# Mutating a minibinder against a GCN5-related N-acetyltransferase

The target is a GCN5-related N-acetyltransferase from Bacilli: MLLEDEVIFKKISNITPQEKALVKAFSCGKDHIDSYLKNEALEEIKYGISKTFLMFIKQKKNPLFLLGFFSLTTDRVQIIKTSKLTNELKIWGNPIMPQSIPAIRIHYFAIHKDKQRKKLGSEMMFYTFQYIKNFILPHIGACLITLQSEKDVVKFYEEIGFCKTGQTRDKNISMAVLTNEFFIE

The starting minibinder is: RRLTPEEQREAFLRLVGVDEDAGIWRFRPRDVVEYYAEDPRDLSPFLRRLLERVFGDPYRRLRRRLR

Predicted structure:
């Protein structure tokens, strides 16, 4: 994004008719993710399953643009004994629960197909982390941020700072980062 | 001195326009970059490294000028 652009995050449940039209036109290039945004996100909010946030860009001379979206929910994560995360959790001085670890799950994270660049994905993740840090973590216990990565994007998440947990589900690779990484000391 | 988590949150909220009823927050990337370039102690090392990876040269130039 350009430094002078305006970034606008909105809940999908509270958008204007113009913004709804942008959602209908949105594609990240993956049909199941596009279908989720269009057909499932509002229902999941209605039943308390997840929350979905839209990221709009307002440029000086251009119409409002839907850059991407992310969805958040809760999860519990199992980490194998040899994961780097297991050692980092022990650094806290107390045993972590042995079976599953409380987490915030990034359920979906997608960028418009015409704007997919590594820096832009990392920028959106920085803002997503800031949202989790400042609006979610003050009110809920979670020591991990987790996601399910497709094989072809594992490197992208590793460069951000996610580590593999050692679990897979439906060929997706479970990855996580410590929420403690968001705080000073 | 270092900011507490609550002070870090308050500083972030001043950077962004928040309407909790509408669930809206808005900002310019420039305002975020300039704030954290002026006082890099307001981010954890992890978030600061991610910010620097994202904004590269603009972030470094702004931080040098403010020091």
């Amino acid at each position: 994004m350009l430094l002078e652009d305006e970034v606008i995050f909105k809940k999908i449940s509270n958008i204007t008719p113009q913004e709804k039209a942008l959602v209908k036109a949105f594609s990240c290039g993956k049909d199941h993710i596009d279908s989720y945004l269009k057909n499932e996100a509002l229902e999941e909010i209605k039943y308390g399953i997840s929350k979905t946030f839209l990221m709009f860009i307002k440029q000086k001379k251009n119409p409002l643009f839907l850059l991407g979206f992310f969805s958040l929910t809760t999860d519990r994560v199992q980490i194998i004994k040899t994961s780097k995360l297991t050692n980092e959790l022990k650094i806290w001085g107390n045993p972590i629960m042995p079976q599953s670890i409380p987490a915030i799950r990034i359920h979906y994270f997608a960028i418009h197909k015409d704007k997919q660049r590594k820096k832009l994905g990392s920028e959106m993740m920085f803002y997503t982390f800031q949202y989790i840090k400042n609006f979610i973590l003050p009110h809920i216990g979670a020591c991990l941020i987790t996601l399910q990565s497709e094989k072809d994007v594992v490197k992208f998440y590793e460069e951000i700072g996610f580590c593999k947990t050692g679990q897979t589900r439906d060929k997706n690779i479970s990855m996580a980062v410590l929420t403690n990484e968001f705080f000073i000391e | 001195r270092r900011l507490t988590p609550e002070e870090q949150r308050e500083a972030f909220l001043r950077l962004v326009g928040v309407d909790e009823d509408a669930g809206i927050w808005r900002f310019r990337p420039r305002d975020v970059v300039e704030y954290y370039a002026e006082d890099p102690r307001d981010l954890s090392p992890f978030l600061r490294r991610l910010l620097e990876r994202v904004f590269g040269d603009p972030y470094r130039r702004l931080r040098r000028r403010l020091r």

The structures and binding effects described here, however plausible, are computed rather than measured.

## Along the binder's third helix

The binder's F55 rests against target L3 and E123. How does F55Y affect the predicted favourability of binding?

It goes up. Tyrosine keeps both contacts, reaches target M1 and hydrogen-bonds to target E123 and Y127. The added hydroxyl probably helps by finding polar partners while the ring stays packed. This mutant becomes the incumbent, the design on which further mutations are made.

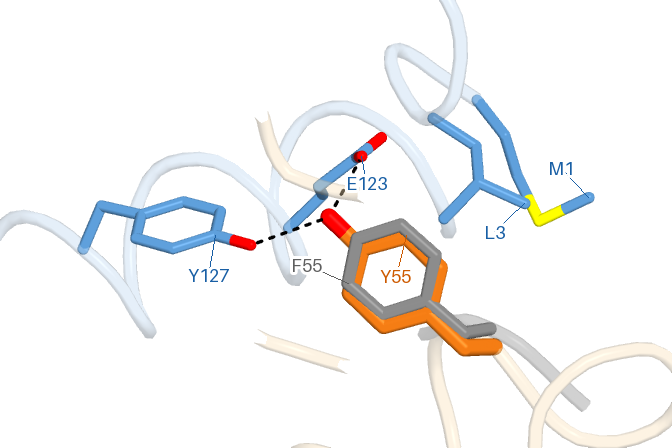
F55Y, with the old side chain in gray, the new one in orange, and target M1, L3, E123 and Y127 in blue. These views use one predicted model apiece and draw its polar contacts as dashes; some don't hold up in repeat predictions, and the text doesn't count them.

Binder L50 lies among target F126, F129 and I160. How should the L50H mutant rank against the incumbent?

Below it, by prediction. Histidine retains those neighbours, adds target M125 and hydrogen-bonds to target S122. In this design, the new bonding may not quite repay the cost of burying a polar ring among hydrophobic groups. L50 stays.

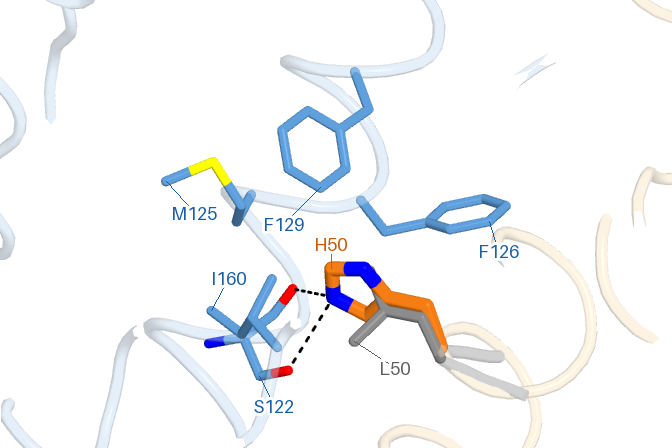
L50H among target S122, M125, F126, F129 and I160.

Binder F46 contacts target F129, G161, V177, E181 and F182, while binder V54 meets target S122 and E123. Is the binder improved by F46V + V54L?

It appears not; predicted binding worsens greatly. L54 keeps the same partners, but V46 reaches only target E181 and F182. A gap left by the aromatic ring is a likely cause, although the two mutations are not separated. Both are dropped.

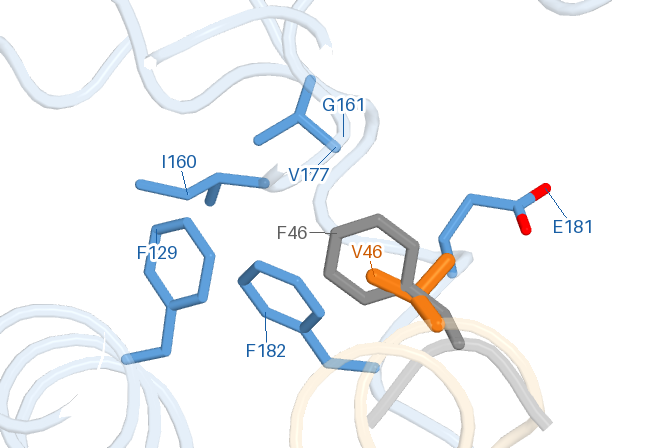
F46V beside target F129, I160, G161, V177, E181 and F182.

What happens to the favourability of binding when F46R alone replaces that broadly packed ring?

It is predicted to fall. Arginine forms a salt bridge with target E181 and touches F182, but loses target F129, G161 and V177. A charge pair seems a poor exchange for filling this largely nonpolar pocket, and F46 is retained.

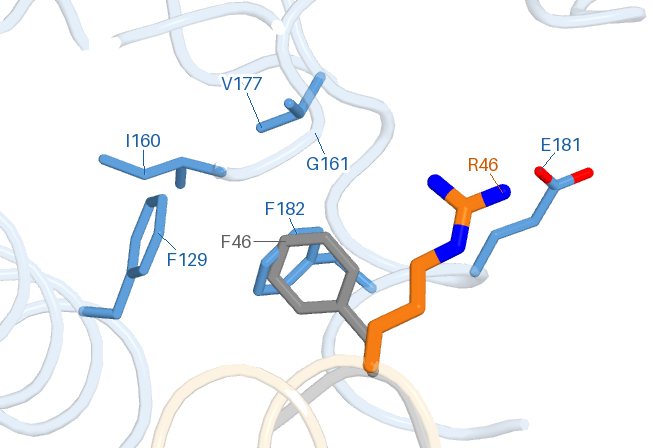
F46R with target F129, I160, G161, V177, E181 and F182.

F12, in the binder's first helix, lies against target Q130 and N134, and binder Y55 bonds to target E123 and Y127. Where should F12N + Y55F rank?

Far below the incumbent in predicted binding. N12 hydrogen-bonds to target N134 but leaves Q130, and F55 cannot make the hydroxyl's bonds. Undoing the earlier gain probably explains some of the drop. Reduced packing at binder position 12 may add to it, but its share is unknown. Neither mutation is kept.

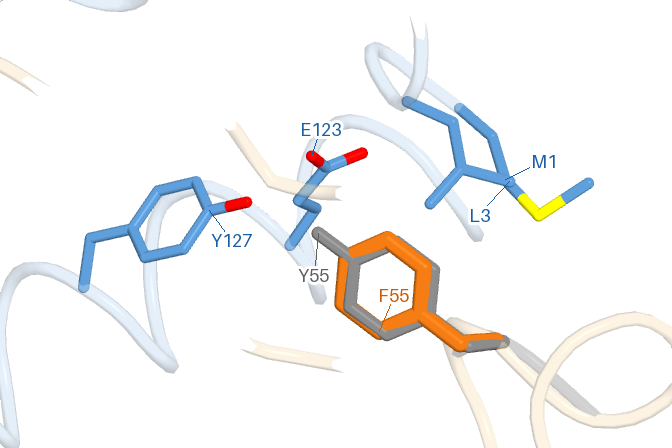
Y55F near target M1, L3, E123 and Y127.

Farther along the third helix, binder P58 touches target M1 and L3. Does P58A improve the binder?

It appears not; computed binding hardly changes. Alanine only grazes target L3, which suggests that proline's contacts at this edge contribute little. The incumbent keeps P58.

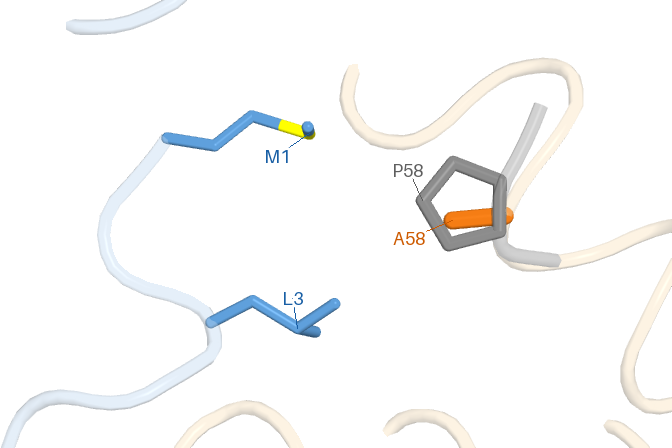
P58A next to target M1 and L3.

## Around the target's N-terminal strand

R30, in the binder's second helix, has a salt bridge to target E4, plus packing and a backbone hydrogen bond with target L3. How does R30L affect the favourability of binding?

It is essentially unaffected in the model. Leucine gives up the salt bridge but preserves both interactions with target L3. The charge pair may be worth little because water competes for both partners. R30 remains.

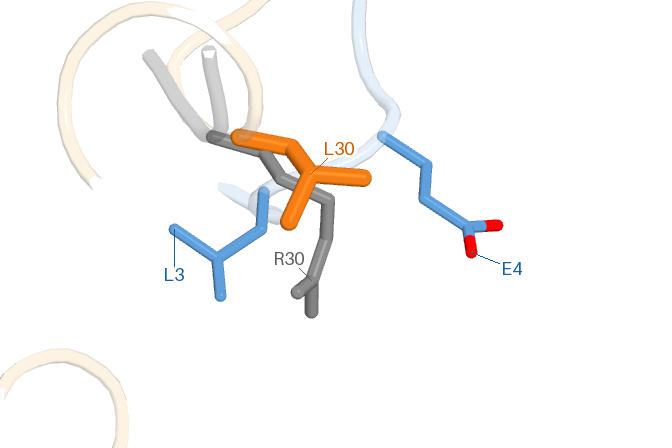
R30L alongside target L3 and E4.

In the binder's second strand, F27 pairs its backbone with target V7 and leans on V7 and Y127. In the third helix, binder L47 nestles against target F126, F129 and F182. How should F27W + L47K rank?

Its predicted binding falls below the incumbent's. W27 keeps its contacts and adds target F9, whereas K47 loses the aromatic cluster and sits near the positive target K133. Lost packing and charge repulsion plausibly explain the result, though a cost from the bulkier tryptophan cannot be excluded. The pair is discarded.

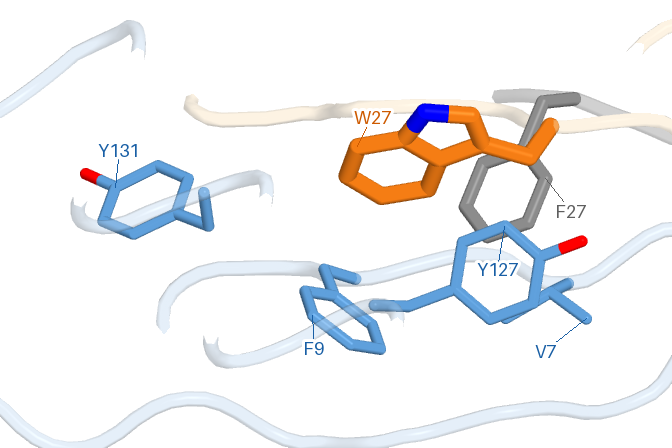
F27W among target V7, F9, Y127 and Y131.

The binder's loop residue A22 hydrogen-bonds through its backbone to target N14. Its strand residue W25 pairs with target F9 and contacts F9, Y127, Q130, Y131 and F135. Is the binder improved by A22R + W25M?

It appears so, as predicted binding strengthens. Both backbone interactions survive, and M25 touches only target F9, Y131 and F135. The contacts do not explain the gain. Flexible methionine might fit with less strain, or arginine might help through its charge, but neither can be credited alone. Both join Y55 in the new incumbent.

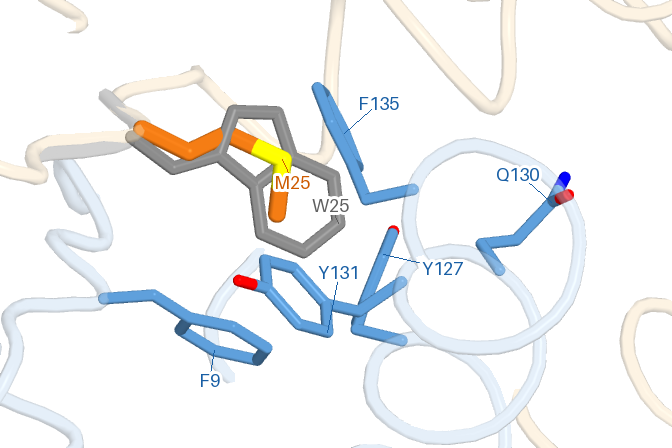
W25M against target F9, Y127, Q130, Y131 and F135.

## The pocket beside target F129 and F182

Binder F46 still sits against target F129, G161, V177, E181 and F182. How does F46R affect the favourability of binding in this new background?

It goes down in the prediction. Arginine again bridges to target E181 and touches F182 while abandoning the rest of the pocket. The repeat supports the inference that this site favours a large hydrophobic group, and F46 stays.

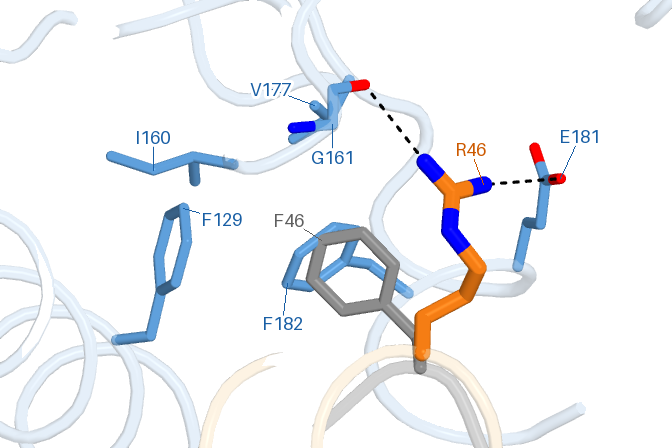
F46R surrounded by target F129, I160, G161, V177, E181 and F182.

Next to that pocket-filling ring, binder L47 contacts target F126, F129 and F182. Where should F46R + L47E rank?

Below the incumbent, according to the model. R46 pairs with target E181, while E47 forms a salt bridge with target K133 and a hydrogen bond with Q130 but loses F126 and F129. Even well-matched charges seem unable to replace the hydrophobic packing. Since F46R is unfavourable by itself, the effect of L47E is uncertain. Neither is adopted.

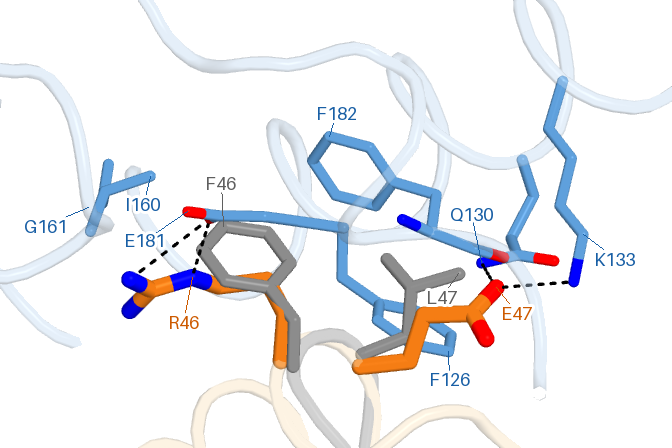
F46R + L47E with target F126, Q130, K133, I160, G161, E181 and F182.

## The binder's N-terminus, strands and mid-helix face

Binder R2 lies against target I184 and E185, bonding to the latter's backbone, and binder M25 touches target F9, Y131 and F135. Does R2K + M25Y improve the binder?

It appears not; modelled binding worsens. Both new residues keep the same partners, so the contacts offer no explanation. A rigid aromatic ring may suit binder position 25 less than methionine does, which would fit the tryptophan result, but both comparisons include another mutation. R2 and M25 remain.

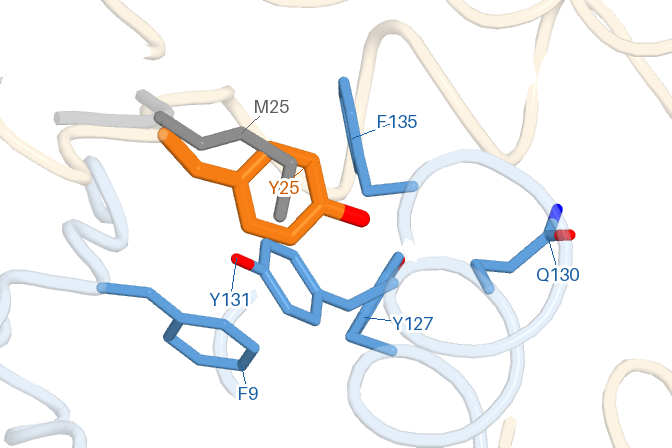
M25Y beside target F9, Y127, Q130, Y131 and F135.

In the third helix, binder V54 meets target S122 and E123. What does V54I do to the favourability of binding?

It is predicted to stay about the same. Isoleucine keeps both contacts and extends to target F126. That ring already has several binder leucines against it, so another methyl group may add little. The incumbent is unchanged.

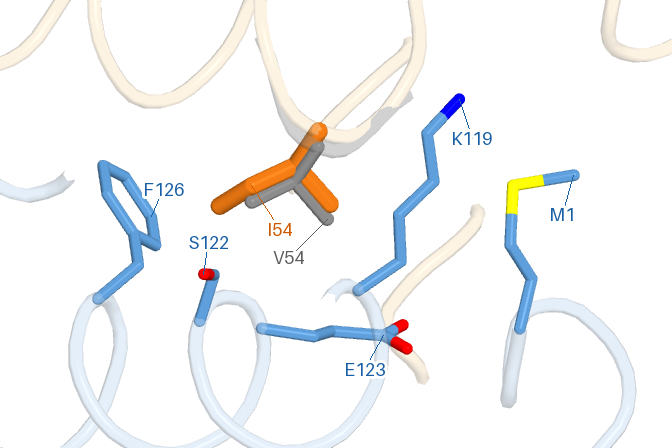
V54I near target M1, K119, S122, E123 and F126.

Binder R53 engages target E159 through packing, a salt bridge and a hydrogen bond to its backbone, while binder V54 rests on target S122 and E123. How should R53K + V54I rank?

Level with the incumbent in predicted binding. K53 keeps only the hydrogen bond, and I54 again reaches target F126. Because V54I alone is neutral, the salt bridge looks dispensable. Neither mutation is carried forward.

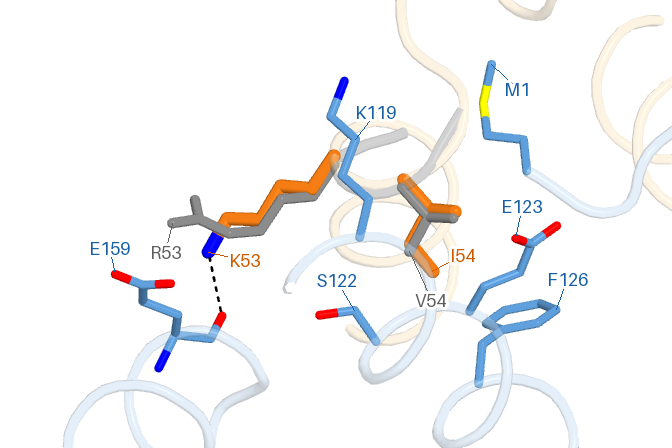
R53K + V54I with target M1, K119, S122, E123, F126 and E159.

V18, in the binder's first strand, touches target F135. Is the binder improved by V18A?

Apparently not; the prediction barely moves. Alanine still reaches target F135, so a small side chain seems sufficient. Elsewhere, the binder's first helix gains contact with target P138 and loses some with K133, F183 and I184. V18 is kept.

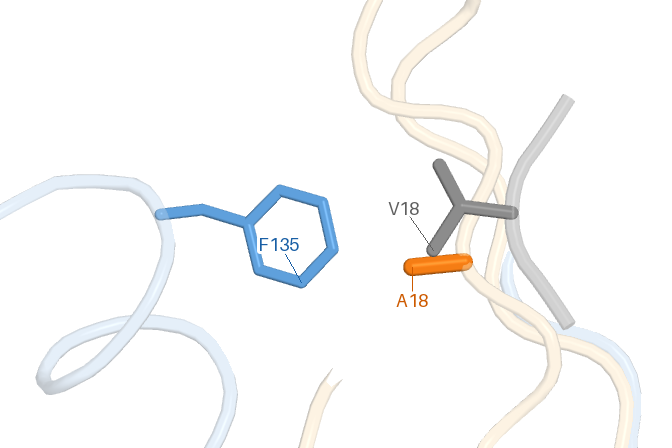
V18A facing target F135.

With binder V18 on target F135 and binder R53 bridged to target E159, how does V18A + R53K affect the favourability of binding?

It is expected to be about unchanged. A18 holds its contact, and K53 retains only its bond to the target E159 backbone. Backbone bonds from binder R22 and G23 to target N14 and K11 also disappear, suggesting some tolerance at that end of the strand. The incumbent stands.

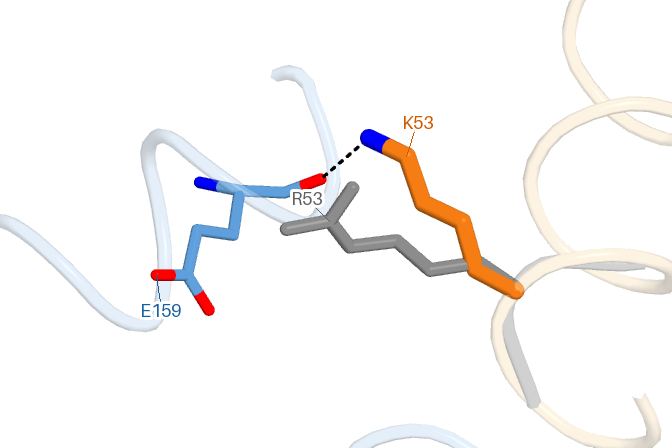
R53K facing target E159.

Binder L50 still lies among target F126, F129 and I160. Where should L50H rank now that the incumbent carries A22R + W25M?

About level with it in predicted binding. Histidine again bonds to target S122 and adds M125 to leucine's partners. These contacts do not explain why it fared worse earlier. Hydrogen bonding and the cost of burial may be closely balanced, but histidine helps in neither background, and L50 stays.

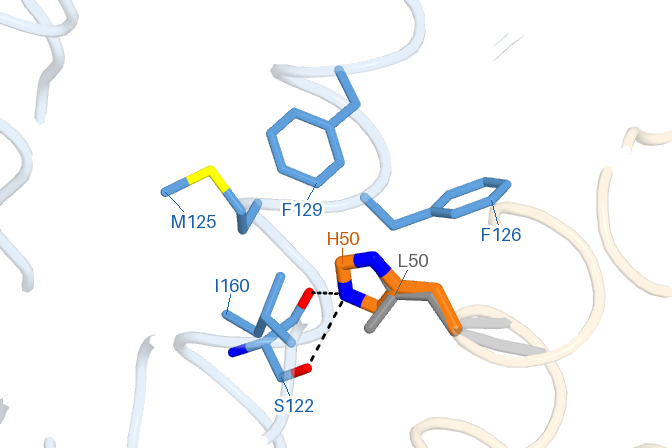
L50H with target S122, M125, F126, F129 and I160.

## The interface as a whole

The best design by predicted binding carries A22R + W25M + F55Y: RRLTPEEQREAFLRLVGVDEDRGIMRFRPRDVVEYYAEDPRDLSPFLRRLLERVYGDPYRRLRRRLR

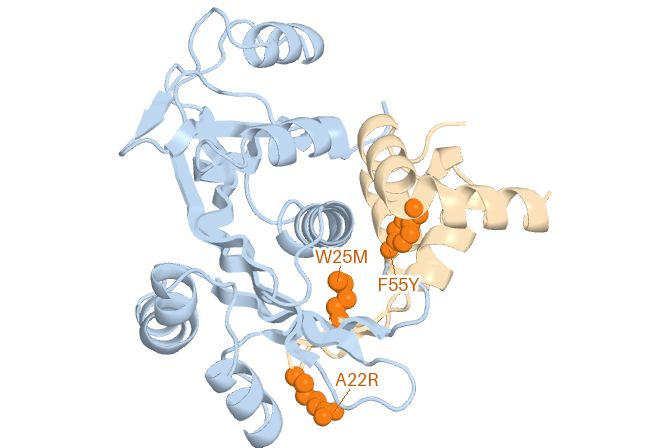
The final complex, with the target in pale blue, the binder in pale orange, and the side chains changed by A22R + W25M + F55Y as orange spheres.

The predictions favour a hydrophobic face on the binder's third helix, with F46, L47, L50 and L51 covering the target patch formed by F126, F129, I160 and F182. The evidence is clearest for phenylalanine at position 46, while support for leucine at 47 comes only from paired mutations. At binder position 55, they favour tyrosine, which packs while bonding to target E123 and Y127.

The binder's second strand pairs with target V7 and F9 through the backbone of positions 27 and 25. Methionine at 25 is favoured together with arginine at 22, though their contributions are unresolved. Keeping binder F12 against target Q130 and N134 is prudent. Binder positions 18, 30, 53 and 58 tolerate the substitutions tried, and 54 accepts valine or isoleucine.

The predictions argue against shrinking binder F46 or trading the helix's hydrophobic packing for charges, even when those charges find partners. They favour polar bonds that are added while the nonpolar contact stays intact.